Q: The target is an AraC family transcriptional regulator from Erwiniaceae, possibly just one domain of it: MDEEQKLILLCGELLEMPALLQRSDEQKIDVVIEYLREYLSVKPQLEMLAQLVGMSNYHLVRFFIRHTGMPPLQYHIQLRLHHTRDLLRKNVHPLDAAIMLGFYDQSHFINAFRKVMGTTPHHYASQVRSGNHKLPVP

The starting antibody Fv, with each chain numbered sequentially: VH: EVQLQQSGPELVQPGASVKISCKTSGYNFAGQSMHWVKQSHGKSLEWIGGIYPLYGDASYKQSFKDKATLTVDKSSSTAYMELNSLTSEDSAVYYCATTPHGYWGQGTLVTVSA VL: DILLTQSPAILSVSPGERVSFSCRASQSIEVRLHWFQQRINGSPRLLIEYSNRLQSGIPSRFSGSGSGTDFTLTINSVESEDIADYYCQQKTNGIWTFGSGTKLEIK

This is the structural model for those sequences.
């Protein structure tokens, strides 16, 4: 999660601004989700996502969290990690899976995968190869 | 430098089947959906269906569910569409297309004639 | 089932003129409207995605606008290479829909 998203999340919690939300803005959040799924292997910019639906960064992050439970760029990372896990279950090598899904920073990939899956990509892949049924499920 | 190279033209008889290939390069084949589009001579574009290569899951426009079958070969980065029980109404140019970025193949002419 | 209605079927303009293409959706699709150009004997070429996002390599004389149900593609100053059919497209939940197209002719 980038620093602007973290600040927006914190400010939103302090301000309690539900009266500014409109029903049409929730429909726009679905447009952003569809975009993130379509551009799975490309890291989007928060400004671009907000401009896509005519929102400020602040409004987009707040509406997106309300709708999905997390900020837009974190949601995109979750989509990538979900697909990475499925590739590992099909015995794709962890480095190849990361590259296929647009993770080019190895440390970032390992840390993100561990946070979501509870283990490293390498360890997860080795458990799949050994047939271990105790692999974590999100 | 993304390329979607389709197989060449087909001249077939009514009742036959044809399988069109779409070989890809220069992008992440497994992570992006592949779609197929029909264009009859002088007519608009018609979506046939799409397939997600990672899982092999395909979806079809209702009118094509019994006509078209979409498959992929991830090892060769190639998508396929098979059309069965051909009639003269199936004569068209068929395109493969990917998302995102809007890349399209060159089209494959299928002619169904007696 | 979302329908896209393009109008008019044919646009005839002189070189250098401004031209606008219309696409209307049968229900709100927010900004899920994309524009394609197809020259004679060519494949469709993506010009604009998500209503107004001009694609890399597309001349700046092309622009798009609209949201909800009414969308417009505009060529600010038409050039002879712009002779083509123009299609609108929407993508929702993996389902694609195309308009019937508008043919651009240069007088």
């Amino acid at each position: 999660m980038d620093e602007e998203q973290k600040l927006i999340l914190l400010c939103g919690e302090l301000l309690e601004m539900p009266a500014l939300l409109q029903r049409s803005d929730e429909q726009k959040i679905d447009v952003v989700i569809e975009y993130l799924r379509e551009y799975l292997s490309v890291k989007p910019q928060l400004e671009m996502l907000a401009q896509l639906v005519g929102m400020s960064n602040y409004h987009l992050v707040r509406f997106f969290i309300r709708h999905t439970g997390m900020p837009p760029l974190q949601y995109h990372i979750q989509l990538r990690l979900h697909h990475t896990r499925d590739l590992l279950r099909k015995n794709v090598h962890p480095l190849d899976a990361a590259i296929m899904l647009g993770f080019y920073d190895q440390s970032h990939f390992i840390n993100a995968f561990r946070k979501v899956m509870g283990t490293t990509p390498h360890h997860y892949a080795s458990q799949v190869r050994s047939g271990n049924h105790k692999l974590p499920v999100p | 430098e993304v390329q979607l190279q389709q197989s060449g033209p087909e001249l077939v008889q009514p009742g036959a089947s044809v399988k069109i290939s779409c070989k890809t390069s220069g992008y992440n084949f497994a992570g992006q959906s592949m779609h197929w589009v029909k264009q009859s001579h002088g007519k608009s574009l018609e979506w046939i269906g799409g397939i997600y290569p990672l899982y092999g899951d395909a979806s079809y426009k209702q009118s094509f569910k019994d006509k078209a079958t979409l498959t992929v070969d991830k090892s060769s980065s190639t998508a396929y569409m098979e059309l069965n029980s051909l009639t003269s109404e199936d004569s068209a140019v068929y395109y493969c297309a990917t998302t995102p970025h809007g890349y399209w193949g060159q089209g494959t002419l299928v002619t169904v004639s007696a | 089932d979302i329908l896209l209605t393009q109008s008019p079927a044919i646009l005839s303009v002189s070189p250098g003129e401004r031209v606008s293409f219309s696409c209307r959706a049968s229900q709100s699709i927010e900004v899920r409207l994309h524009w394609f150009q197809q020259r004679i004997n060519g494949s469709p070429r993506l010009l604009i995605e998500y209503s107004n996002r001009l694609q890399s390599g597309i001349p700046s004389r092309f622009s798009g606008s609209g949201s909800g149900t009414d969308f417009t593609l505009t060529i600010n100053s038409v050039e002879s290479e712009d002779i083509a059919d123009y299609y609108c497209q929407q993508k929702t939940n993996g389902i694609w829909t195309f308009g019937s197209g508008t043919k651009l002719e240069i007088k």

A: Every effect described here comes from a model's assessment of the interface, so structures and outcomes alike are computed rather than measured.

Q: The first trial is heavy p.Tyr55Ser, in CDR-H2. What does it do?

A: Predicted binding stays about the same, and the starting design remains the reference. Heavy Tyr55 lies against target His83 and Asp86 and hydrogen bonds to both. The much smaller serine gives up those contacts, while its backbone forms a hydrogen bond to target Lys90. Either the new bond compensates, or the ring contributes less than its contacts suggest.

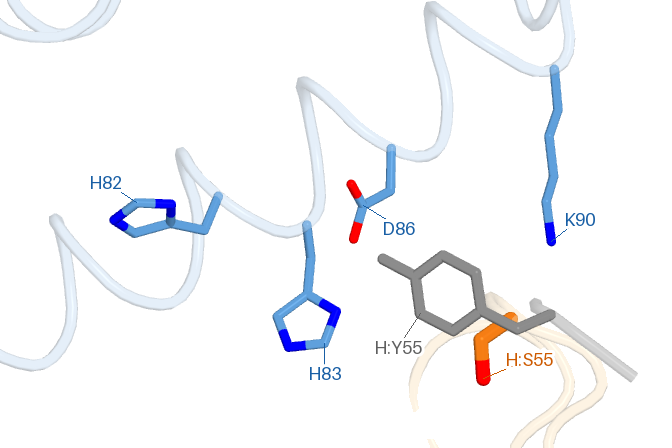
Heavy p.Tyr55Ser, with the old side chain in gray, the new one in orange, and target His82, His83, Asp86 and Lys90 in blue. Dashes in these pictures mark polar contacts in a single prediction; the text counts only contacts that most of the models share.

Q: What about heavy p.Pro53Thr, in the same loop?

A: This mutation is predicted to strengthen binding, and the variant becomes the reference. Neither proline nor threonine makes steady contact with the target. Elsewhere, heavy Asn28 stops resting against target Met100, and heavy Tyr55 loses its hydrogen bond to target Asp86, so the contacts do not explain the gain. Replacing the rigid proline may let the loop settle differently.

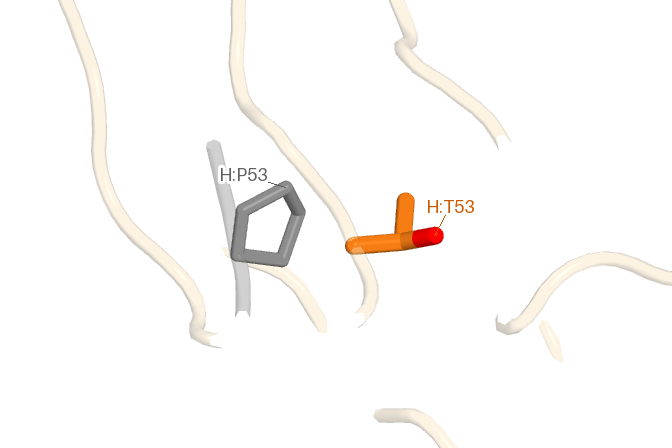
Heavy p.Pro53Thr, with no target residue near enough to be drawn.

Q: With heavy Thr53 in place, how does heavy p.Leu54Met fare?

A: It is expected to bind about as well as the reference, which is kept. Heavy Leu54 sits against a hydrophobic patch formed by target Leu87, Met100 and Leu101. Methionine keeps both leucines and trades target Met100 for His83, while heavy Asn28 regains its contact with target Met100. The patch seems to accept either of these similarly sized nonpolar side chains.

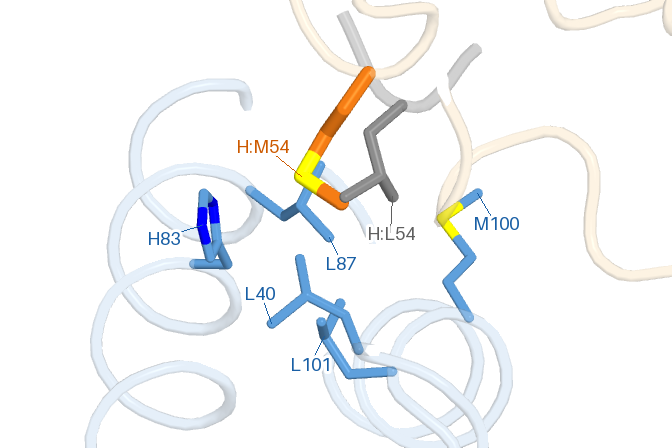
Heavy p.Leu54Met beside target Leu40, His83, Leu87, Met100 and Leu101.

Q: What happens with light p.Lys91Asn, in CDR-L3?

A: The change is predicted to weaken binding and is dropped. Light Lys91 forms a salt bridge with target Glu38, whereas asparagine, shorter and uncharged, has no lasting contact with the target. This suggests that the position needs a positive charge with enough reach to meet the glutamate.

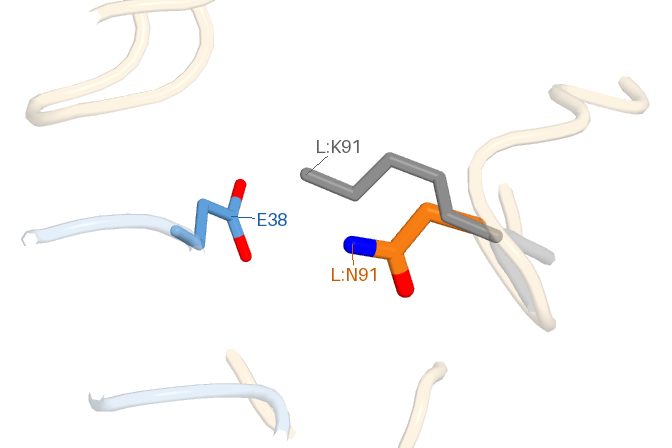
Light p.Lys91Asn and target Glu38.

Q: The next trial pairs light p.Val31Leu in CDR-L1 with light p.Tyr50Lys in CDR-L2. What is the result?

A: Together they are predicted to diminish binding sharply, so neither is kept. In the reference, light Val31 touches the target's own Val31. Light Tyr50 lies against target Val31, Tyr35 and Leu52 and hydrogen bonds to target Glu38. The variant cannot be placed reliably on the target, so its contacts are unknown. Exchanging a broad aromatic ring for a flexible charged chain on this largely nonpolar surface is a plausible cause, but the bulkier leucine could also be responsible.

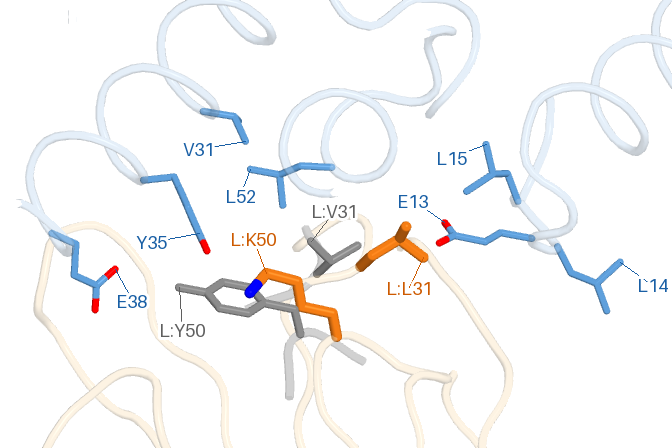
Light p.Tyr50Lys and p.Val31Leu, with target residues including Val31, Tyr35, Glu38 and Leu52.

Q: And heavy p.Tyr52Ile with heavy p.Leu54Arg, both in CDR-H2?

A: This variant is expected to be a much weaker binder, and the reference stands. Heavy Tyr52 only grazes target Leu40 and His83, while heavy Leu54 rests on target Leu87, Met100 and Leu101. After the mutations, no dependable binding arrangement emerges. Arginine would bring a charge into the hydrophobic patch, which is usually costly, though losing the tyrosine may matter too.

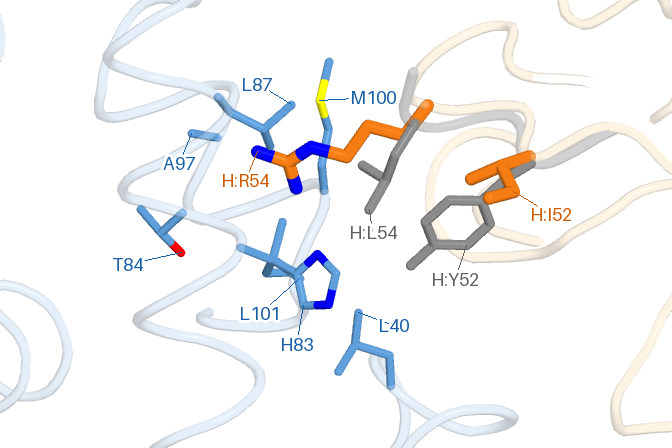
Heavy p.Leu54Arg and p.Tyr52Ile laid onto the earlier design's pose, with target residues including Leu40, His83, Leu87, Met100 and Leu101.

Q: Suppose heavy p.Leu54Arg is combined with light p.Val31Leu instead?

A: That is also predicted to weaken binding greatly, and the pair is discarded. The reference has heavy Leu54 on the hydrophobic patch and light Val31 against target Val31, but the variant's placement is again too uncertain to read. Both variants carrying heavy Arg54 fare badly, which fits a patch that dislikes charge. Yet so do both carrying light Leu31, and neither mutation appears alone, so the blame cannot be divided.

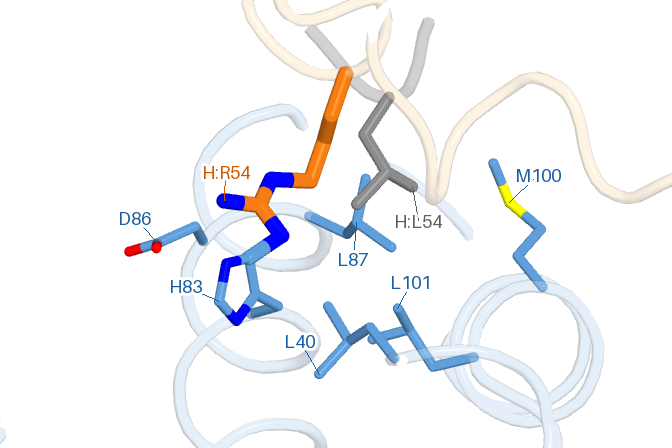
Heavy p.Leu54Arg among target Leu40, His83, Asp86, Leu87, Met100 and Leu101.

Q: How about heavy p.Leu54Phe together with light p.Arg53Lys, in CDR-L2?

A: The combination is predicted to diminish binding and is not carried forward. Heavy Phe54 keeps target Leu87 and Leu101, loses Met100, and reaches Leu40 and His83. Light Lys53 touches target Met48, as the arginine does, and adds a hydrogen bond to target Gln51. Meanwhile, heavy Asn28 loses its hydrogen bond to the backbone of target Ile99. The rigid phenyl ring may shift the neighboring loop, but either mutation could account for the decline.

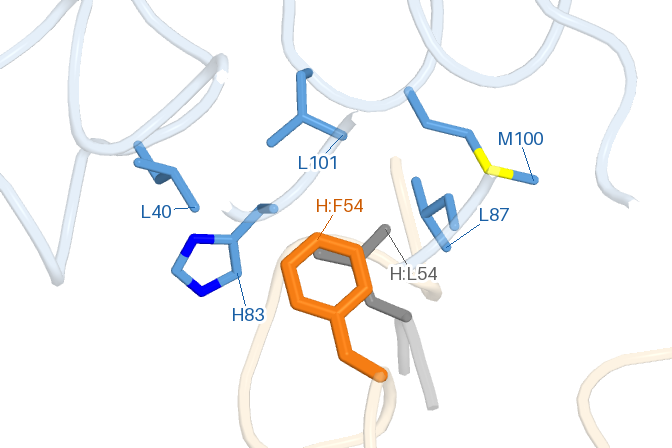
Heavy p.Leu54Phe with target Leu40, His83, Leu87, Met100 and Leu101.

Q: What comes of light p.Arg53His plus light p.Lys91Arg?

A: The variant is expected to be a stronger binder and becomes the reference, with both mutations kept. Light His53 retains the contact with target Met48 and gains a hydrogen bond to target Gln51. Light Arg91 preserves the salt bridge to target Glu38. Nearby, light Glu49 now rests against target Tyr39, and light Tyr50 reaches target Met48.

The compact histidine may let its neighbors sit closer, and arginine's broad charged tip suits a carboxylate, but neither can take the credit alone. The bond to target Gln51 is no guarantee of a gain, since the variant with light Lys53 has it too.

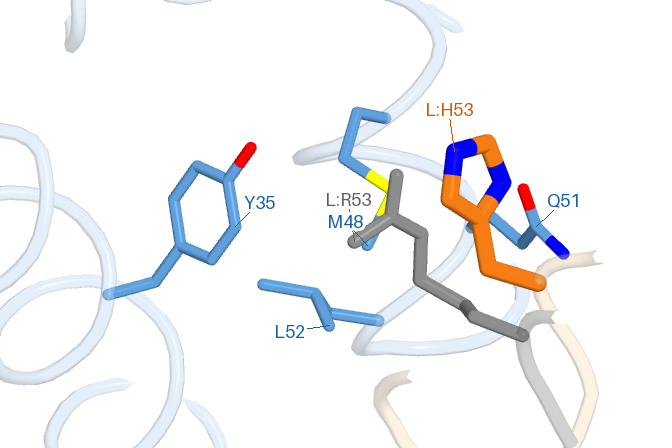
Light p.Arg53His beside target Tyr35, Met48, Gln51 and Leu52.

Q: On that reference, what does heavy p.Gly31Phe do in CDR-H1?

A: It is predicted to weaken binding, so the glycine stays. Heavy Gly31 just brushes target Leu40, Ser41 and Met100. Phenylalanine presses against target Ser41, Met100 and Leu101, and heavy Tyr55 recovers its hydrogen bond to target Asp86. These added contacts do not explain the loss. The ring may crowd the site, or the loop may need glycine's backbone freedom.

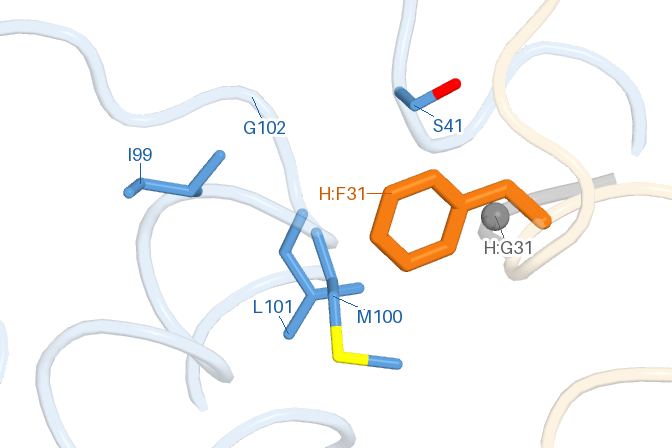
Heavy p.Gly31Phe with target Ser41, Ile99, Met100, Leu101 and Gly102.

Q: What is the effect of heavy p.His101Pro, in CDR-H3?

A: Predicted binding is essentially unchanged, and the reference is retained. Heavy His101 leans on target Tyr39 and hydrogen bonds to it through its own backbone. Proline holds no steady contact, and light Glu49 also stops resting against that tyrosine. Those contacts may be dispensable, or a stiffer loop may offset their loss.

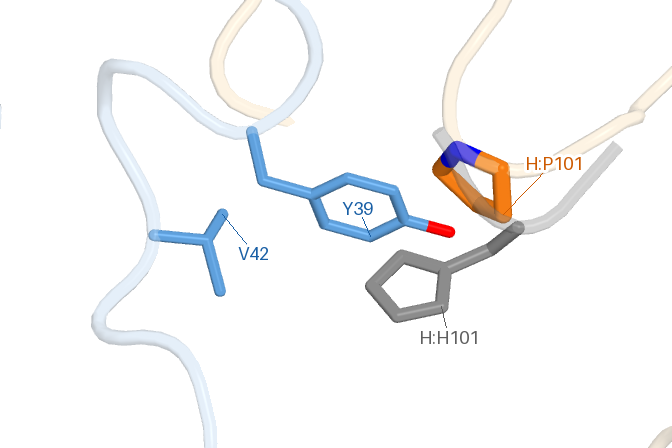
Heavy p.His101Pro near target Tyr39 and Val42.

Q: And light p.Arg32Lys, in CDR-L1?

A: A weaker binder is expected, so the arginine is kept. Light Arg32 lies along target Val31 and forms a salt bridge with target Glu34. Lysine carries the same charge but sustains neither contact. Arginine's extra reach and flat guanidinium group appear to matter here, beyond charge alone.

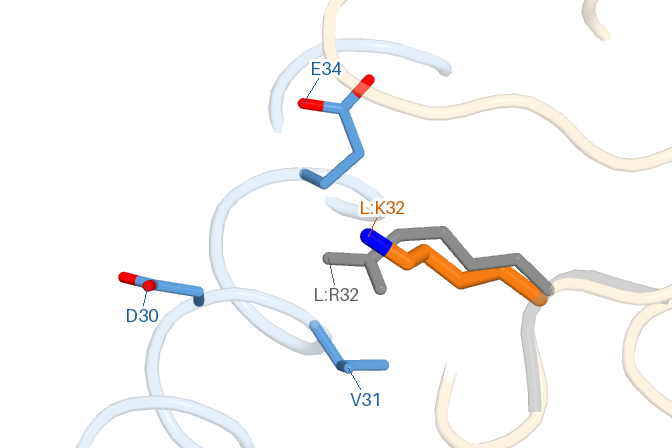
Light p.Arg32Lys with target Asp30, Val31 and Glu34.

Q: How does the design respond to heavy p.Pro100Phe in CDR-H3 with light p.Glu49Phe in the framework?

A: The pair is predicted to diminish binding severely and is set aside. Heavy Phe100 keeps the proline's contact with target Tyr39 and adds target Val42. Light Glu49 sits close to the like charge of target Glu38, but it also touches and hydrogen bonds to target Tyr39. Light Phe49 removes that repulsion, yet gives up the tyrosine and meets target Met48 instead.

In addition, heavy His101 loses its backbone hydrogen bond to target Tyr39, and light Tyr50 loses target Met48. Two large rings may disrupt the fit around target Tyr39, though their separate effects are unknown.

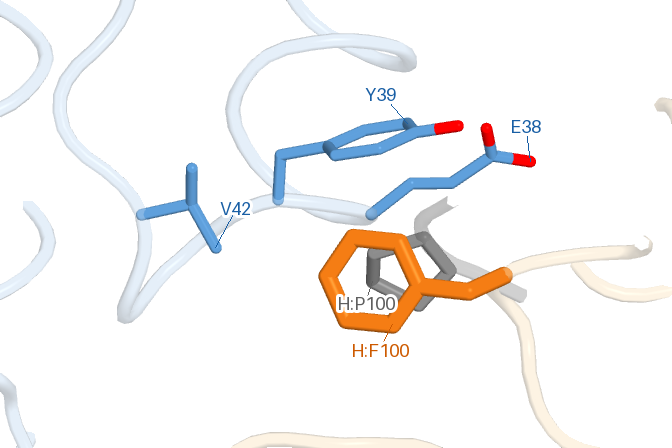
Heavy p.Pro100Phe beside target Glu38, Tyr39 and Val42.

Q: What about heavy p.Ala30Trp, in CDR-H1?

A: It makes little difference to predicted binding and is not adopted. Both alanine and tryptophan touch target Met100. Heavy Trp30 adds a backbone hydrogen bond to target Ser41, and heavy Tyr55 gains contact with target Lys90. There seems to be room for bulk here, with no clear reward for it.

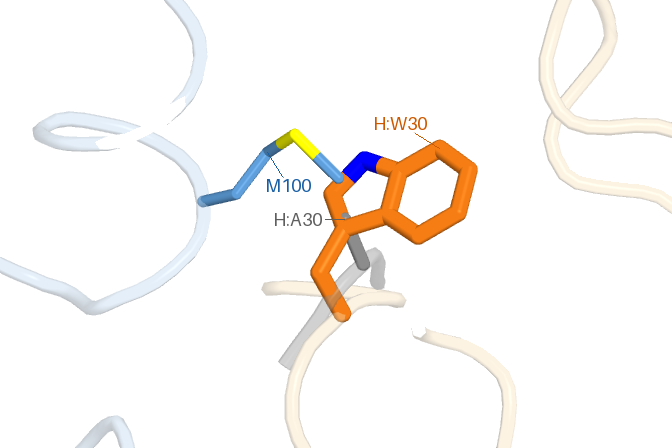
Heavy p.Ala30Trp and target Met100.

Q: Which design is best overall?

A: It is the one carrying heavy p.Pro53Thr, light p.Arg53His and light p.Lys91Arg. It is expected to be a much stronger binder than the starting design, although its modelled interface is only moderately certain.

Its sequence is: VH: EVQLQQSGPELVQPGASVKISCKTSGYNFAGQSMHWVKQSHGKSLEWIGGIYTLYGDASYKQSFKDKATLTVDKSSSTAYMELNSLTSEDSAVYYCATTPHGYWGQGTLVTVSA VL: DILLTQSPAILSVSPGERVSFSCRASQSIEVRLHWFQQRINGSPRLLIEYSNHLQSGIPSRFSGSGSGTDFTLTINSVESEDIADYYCQQRTNGIWTFGSGTKLEIK

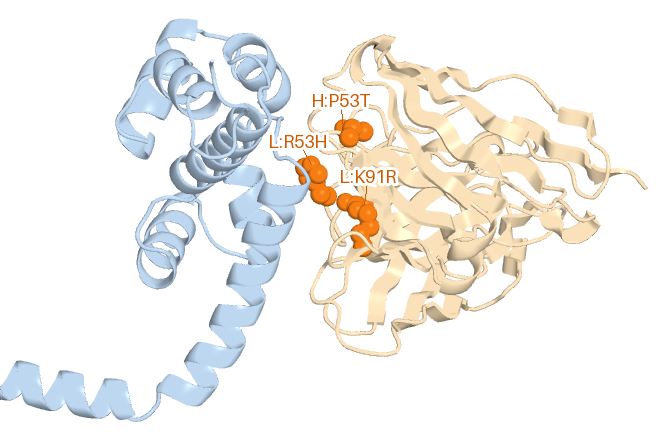
The whole final complex, with the target in pale blue, the binder in pale orange, and side chains that differ from the start as orange spheres.

Q: So what does this target want from a binder?

A: The predictions favor long, positive side chains facing its helical glutamates: arginine at light 32 for target Glu34, and arginine or lysine at light 91 for target Glu38. They also favor leucine or methionine at heavy 54, against target Leu87 and Leu101. Away from direct contact, threonine is preferred to proline at heavy 53.

With less certainty, they support tyrosine at light 50 against target Tyr35 and Leu52, histidine at light 53 by target Met48 and Gln51, and keeping light Glu49 and heavy Pro100 around target Tyr39. Heavy 30, 55 and 101 each tolerate a very different side chain.

The predictions argue against lysine at light 32, asparagine at light 91 and phenylalanine at heavy 31. Arginine or phenylalanine at heavy 54, isoleucine at heavy 52, leucine at light 31, lysine at light 50 or 53, and phenylalanine at both heavy 100 and light 49 also call for caution, though these are seen only in pairs.